Designing a minibinder against leucyl/phenylalanyl-tRNA--protein transferase

The target is bacterial leucyl/phenylalanyl-tRNA--protein transferase: MRPIQRIRDEDGIPVSPARVLRSYMERCFPMSDHREGKIFWVRPTERAIITWDCYRIPRSLRRSLKKTTLRFTTDVAFGAVIEACAARHETWISHDIEQLFRQLHNIGLAHSVEAWDEAGRLVGGIYGLVVGGIFAGESMFHLETGAGKMCIVALIEHLQSLGFSALDCQQQTPHMEMFGAQLIRDDVYSMMVASSTPPGGWDESRFPAHPG

The starting binder is: MSEELKEKFVEKLDEFIEENKGKPYLGYYLVILLQIVGKVQTEEELDELFDKLKEFVKLYEAGKKEEAEKIIKSLQ

Every structure and every effect on binding described here is computed rather than measured.

The first variant changes the binder's aspartate 14 to leucine, leucine 26 to valine and glutamine 35 to methionine. It is predicted to bind far more weakly than the start, with no reliable placement on the target. Originally, Asp14 hydrogen-bonds to target Ser16, Leu26 rests against target Ile107, and Gln35 hydrogen-bonds to the backbone of target Val193. Losing the polar side chains is a plausible cause.

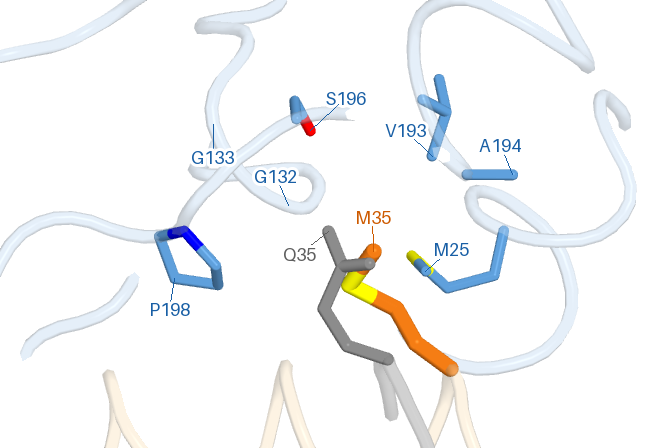
Glutamine 35 to methionine near target Gly132, Val193 and Pro198, with the old side chain gray, the new one orange and target residues blue. Only one of the repeated predictions is pictured each time, with dashes for its possible hydrogen bonds; the text follows the consensus of the predictions, so the two can differ.

Changing leucine 13 to glutamate and isoleucine 17 to valine is predicted to be strongly deleterious. Both original residues cover target Ala18, and Ile17 also reaches target Ile107. The variant cannot be placed with confidence, perhaps because a charge and a shorter side chain suit this nonpolar patch poorly.

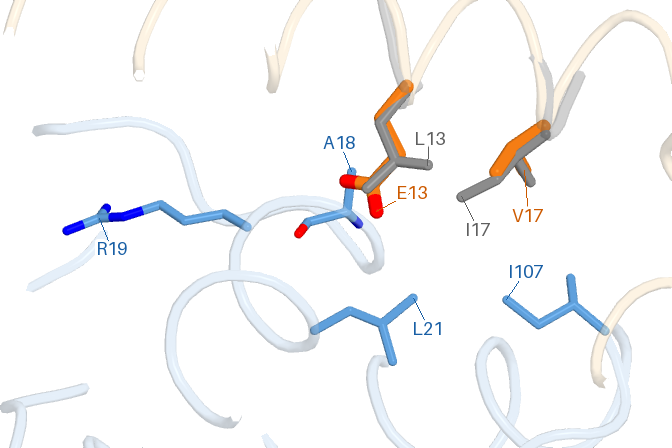
Leucine 13 to glutamate and isoleucine 17 to valine, overlaid on the earlier pose near target Ala18 and Ile107.

Next come lysine 6 to glutamine, tyrosine 28 to phenylalanine and leucine 30 to arginine. This variant underperforms badly in silico, and its position is uncertain. It gives up Lys6's salt bridge to target Glu26 and puts a charge where Leu30 met target Ile107 and Leu109. Phenylalanine keeps the ring that lay against target Pro199 and Gly200, so seems a less likely culprit.

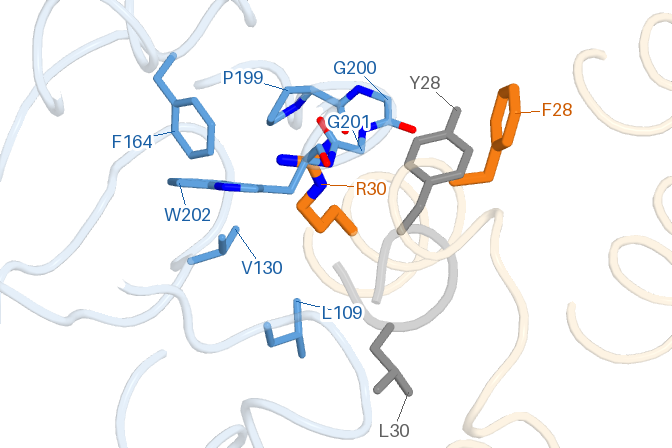
Leucine 30 to arginine and tyrosine 28 to phenylalanine, overlaid on the earlier pose near target Leu109 and Pro199.

With leucine 13 to glutamine and aspartate 14 to asparagine, predicted binding is much weaker. No dependable complex emerges. Although sizes change little, the binder loses a hydrophobic side chain and a negative charge beside target Ala18, and either could matter.

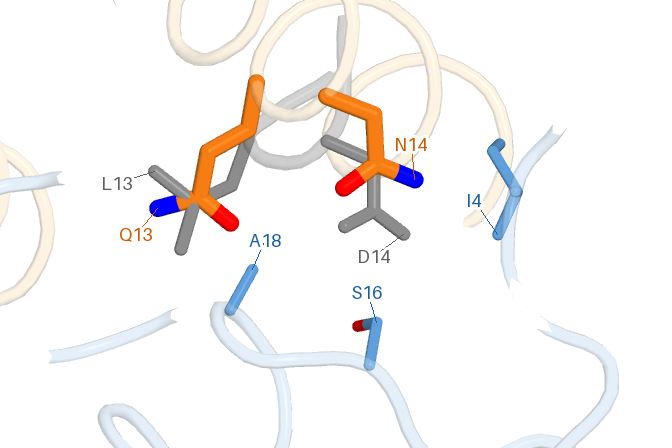
Aspartate 14 to asparagine and leucine 13 to glutamine beside target Ser16 and Ala18.

Phenylalanine 9 to glutamate with leucine 13 to tryptophan is predicted to be highly deleterious. Glu9 replaces ring contact with a salt bridge to target Arg22, and Trp13 still meets target Ala18. However, the binder shifts, and its Lys6 loses the salt bridge to target Glu26. A new charge pair need not mean a better interface.

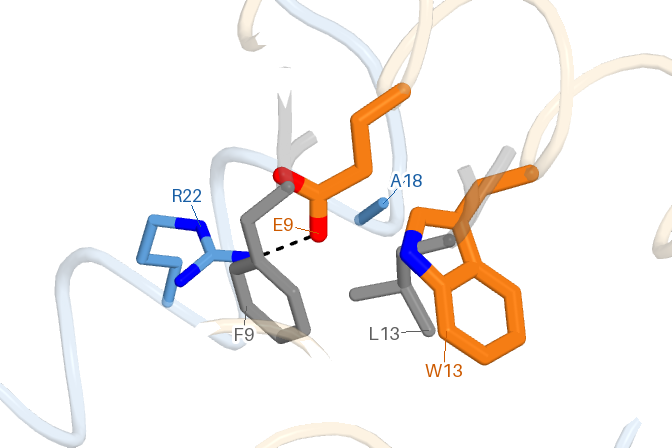
Leucine 13 to tryptophan and phenylalanine 9 to glutamate beside target Ala18 and Arg22.

A variant combining aspartate 14 to asparagine and leucine 26 to arginine is predicted to bind much more weakly. Asn14 loses the hydrogen bond to target Ser16, while Arg26 only grazes target Ile107, which binder Leu30 also leaves. Ser16 lies just before the start of a target helix, where a negative side chain is generally welcome, so a neutral amide may be a poor stand-in.

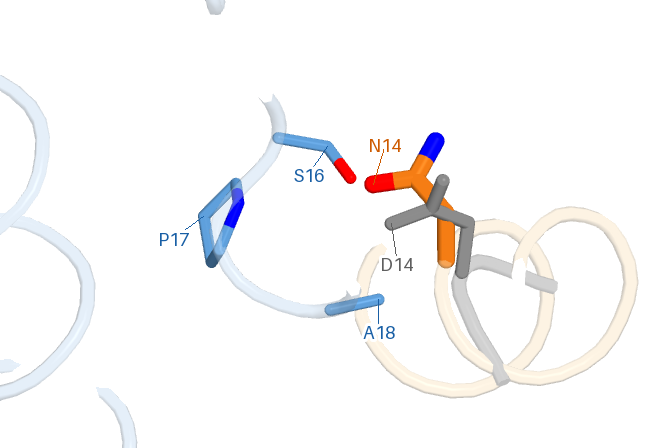
Aspartate 14 to asparagine beside target Ser16, Pro17 and Ala18.

Valine 31 to isoleucine plus leucine 34 to alanine underperforms by a wide margin in silico. Ile31 keeps valine's partners and adds target Leu109, and Ala34 still touches target Leu21 and Met25. The losses appear on the binder's first helix, where Val10 leaves target Ala18 and Arg22. Altered bulk on the second helix may change how both sit.

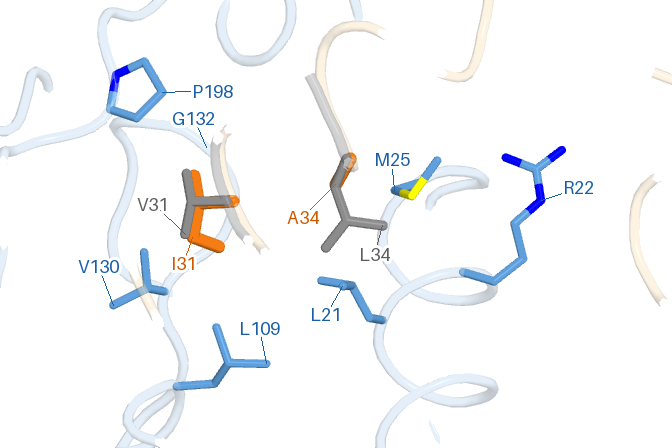
Valine 31 to isoleucine and leucine 34 to alanine among target Leu21, Met25, Leu109 and Val130.

Tyrosine 25 to phenylalanine with glutamate 61 to aspartate is predicted to be beneficial, and this variant becomes the running best. Neither position touches the target consistently, before or after, so the effect looks indirect. Binder Asp14 gains a hydrogen bond to the backbone of target Ala18, and binder Tyr28 and Ile32 settle against target Pro198. Meanwhile, binder Phe9, Ile17 and Leu26 give up some contact.

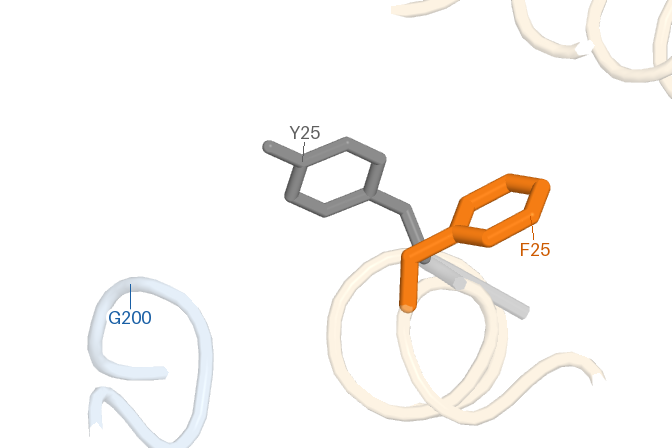
Tyrosine 25 to phenylalanine, shown with target Gly200.

On that background, isoleucine 17 to lysine, isoleucine 32 to glutamate and leucine 34 to arginine are predicted to weaken binding greatly. No trustworthy arrangement is found. The old side chains met target Ile107, Pro198, Leu21 and Met25, nonpolar surfaces that probably cannot repay the cost of stripping water from a charge.

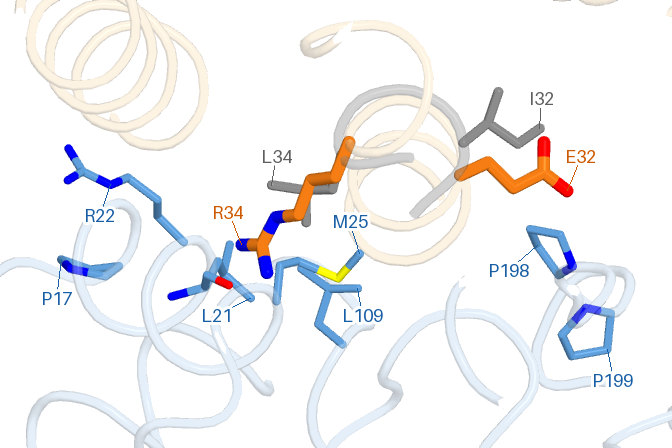
Leucine 34 to arginine and isoleucine 32 to glutamate, overlaid on the earlier pose near target Leu21, Met25 and Pro198.

The next variant carries glycine 27 to proline, valine 37 to alanine and leucine 53 to methionine. It outperforms the running best in silico, and all three substitutions are carried forward. Gly27 made a backbone hydrogen bond with target Ile107, whereas the proline ring lies against target Gly108 and Leu109. Binder Phe9 and Ile17 also regain target Arg22 and Ala18, respectively. Binder positions 37 and 53 make no lasting target contact, but may still share the credit.

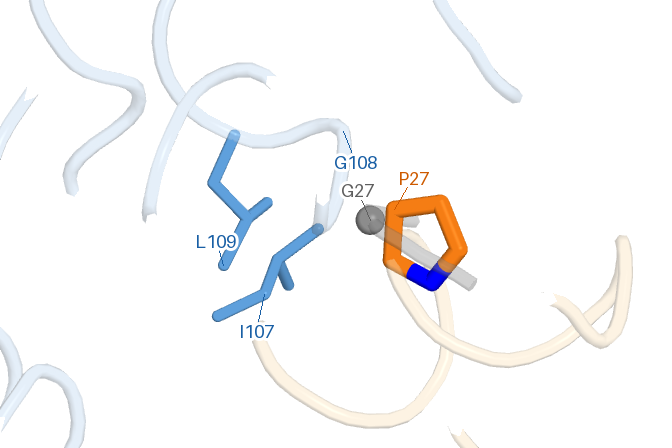
Glycine 27 to proline beside target Ile107, Gly108 and Leu109.

Together, tyrosine 28 to histidine, leucine 34 to isoleucine and glutamine 35 to valine are predicted to be very deleterious. His28 hydrogen-bonds to the target backbone at Pro199 and Gly200 but leaves Pro198, while Ile34 keeps leucine's partners. Val35 cannot reproduce glutamine's hydrogen bonds, which in the running best reach target Val193 and Ser196, and that may be the main cost.

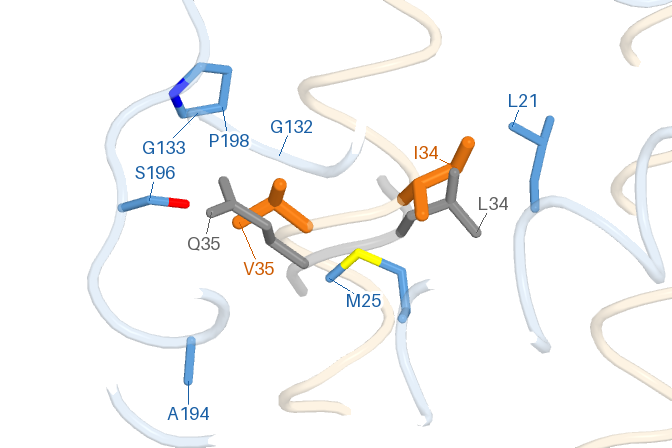
Glutamine 35 to valine and leucine 34 to isoleucine near target Met25, Ser196 and Pro198.

Phenylalanine 9 to leucine with leucine 34 to valine is predicted to be neutral, so the running best stands. Leu9 still meets target Arg22, and Val34 still meets target Leu21 and Met25. Binder Leu30 and Val31 pick up nonpolar contacts, possibly offsetting the smaller side chains.

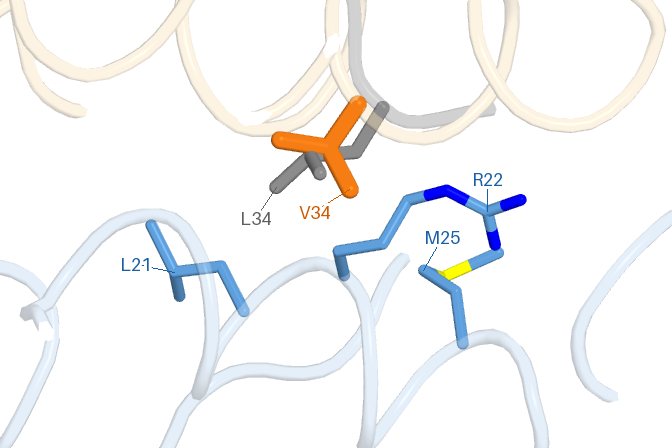
Leucine 34 to valine beside target Leu21, Arg22 and Met25.

After changing isoleucine 32 to methionine and leucine 34 to tyrosine, the design is predicted to bind far more weakly. Met32 loses hold of target Pro198. Tyr34 leaves target Leu21 for Arg22 and hydrogen-bonds to target Glu26, suggesting that it is too large for leucine's niche. New salt bridges from binder Glu3 and Glu7 do not rescue the variant.

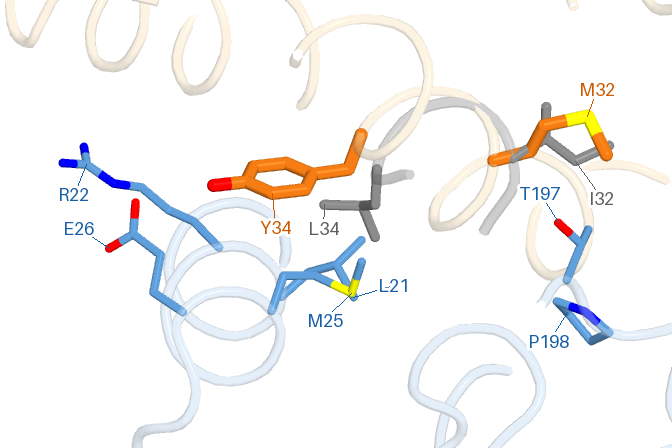
Leucine 34 to tyrosine and isoleucine 32 to methionine near target Met25, Glu26 and Pro198.

Phenylalanine 9 to leucine with valine 31 to asparagine roughly ties the running best in silico and is not kept. Leu9 again preserves contact with target Arg22. Asn31 stays against target Gly132 and Pro198 and adds a hydrogen bond to that glycine's backbone. This may balance the contacts that binder Leu13 and Asp14 lose at target Ala18.

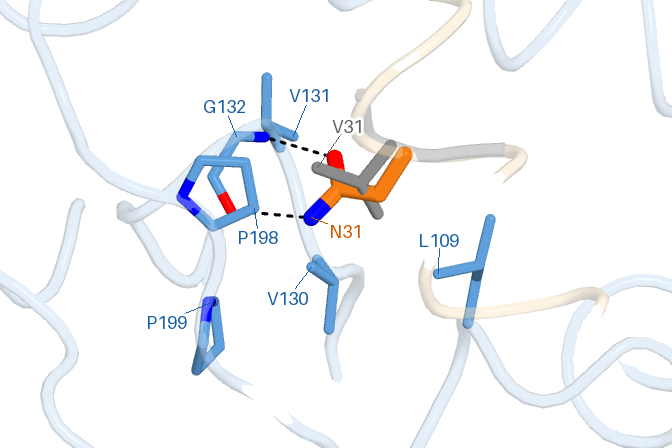
Valine 31 to asparagine near target Gly132 and Pro198.

Pairing aspartate 14 to asparagine with valine 31 to tryptophan is predicted to be strongly deleterious. Asn14 loses the hydrogen bonds to target Ser16 and Ala18. Trp31 extends to target Met25 and Ser196, but its bulk may explain why binder Tyr28 and Ile32 lose target Pro199 and Pro198, respectively.

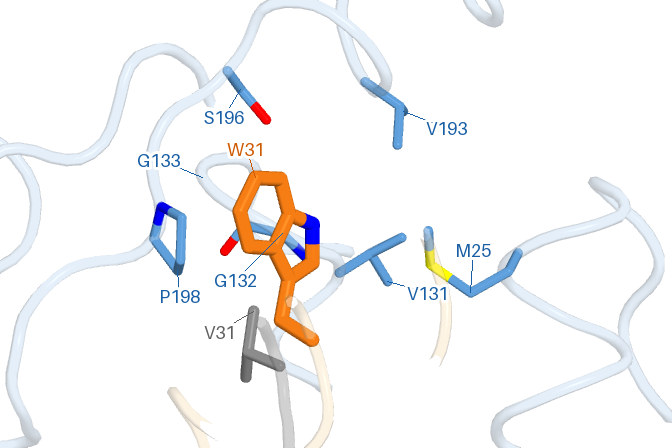
Valine 31 to tryptophan among target Met25, Gly132, Ser196 and Pro198.

Aspartate 14 to histidine with leucine 30 to arginine underperforms heavily in silico. With no credible placement, the new contacts are unknown. The variant removes the carboxylate beside target Ser16 and introduces a charge where leucine met target Leu109, both likely liabilities.

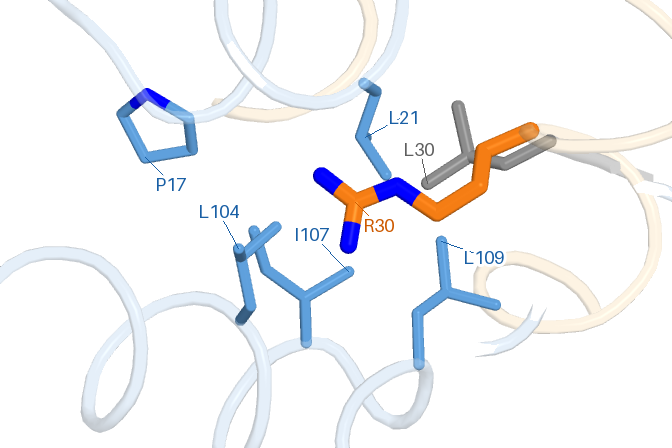
Leucine 30 to arginine, overlaid on the earlier pose near target Leu21, Ile107 and Leu109.

A variant with leucine 30 to methionine and valine 31 to glutamate is predicted to bind much more weakly. Met30 retains contact with target Leu109, but Glu31 leaves valine's place against target Gly132 and Pro198 and only brushes the surface. Binder Pro27 and Tyr28 lose contacts too. Unlike asparagine, charged glutamate cannot donate a hydrogen bond to a backbone carbonyl, which may explain the difference.

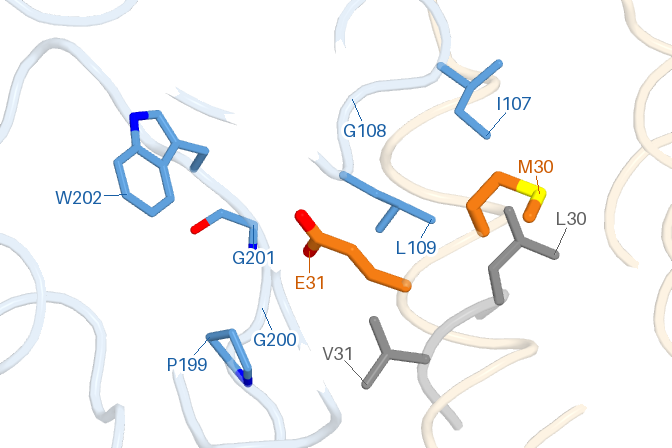
Valine 31 to glutamate and leucine 30 to methionine near target Leu109, Pro199 and Gly200.

The best design overall carries tyrosine 25 to phenylalanine, glycine 27 to proline, valine 37 to alanine, leucine 53 to methionine and glutamate 61 to aspartate. It is predicted to bind far more tightly than the start, through a confidently modelled interface. Its sequence is: MSEELKEKFVEKLDEFIEENKGKPFLPYYLVILLQIAGKVQTEEELDELFDKMKEFVKLYDAGKKEEAEKIIKSLQ

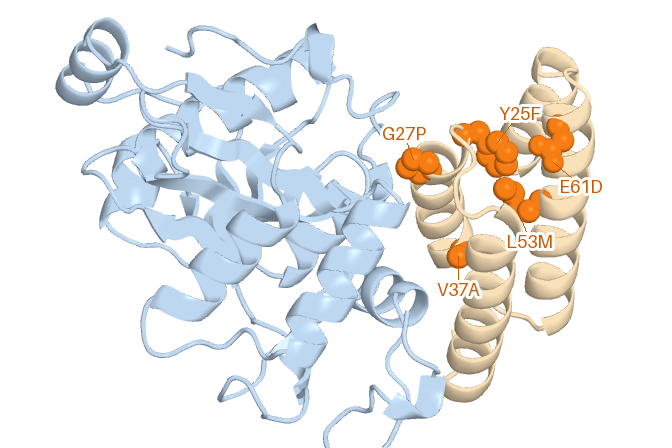
The final complex, with the target pale blue, the binder pale orange and side chains that differ from the start as orange spheres.

The predictions favor a largely nonpolar face spanning two binder helices, with polar anchors on each. Because substitutions always came in groups, preferences at single positions are inferences. On the first helix, they favor Asp14 for hydrogen bonds to target Ser16 and Ala18; every variant replacing it did much worse in silico. Around it, hydrophobic Val10, Leu13 and Ile17 cover target Ala18, Lys6 pairs with target Glu26, and position 9 accepts phenylalanine or leucine against target Arg22.

On the second helix, they favor Pro27 and Leu30 against target Leu109, Tyr28 and Ile32 against target Pro198, and Gln35 hydrogen-bonding to target Val193 and Ser196. Binder position 31 suits something compact and uncharged, such as valine or asparagine, and position 34 suits leucine or valine against target Leu21 and Met25. The predictions disfavor new charges on the nonpolar face, large aromatics at 13, 31 or 34, and giving up the hydrogen bonds of Asp14 or Gln35.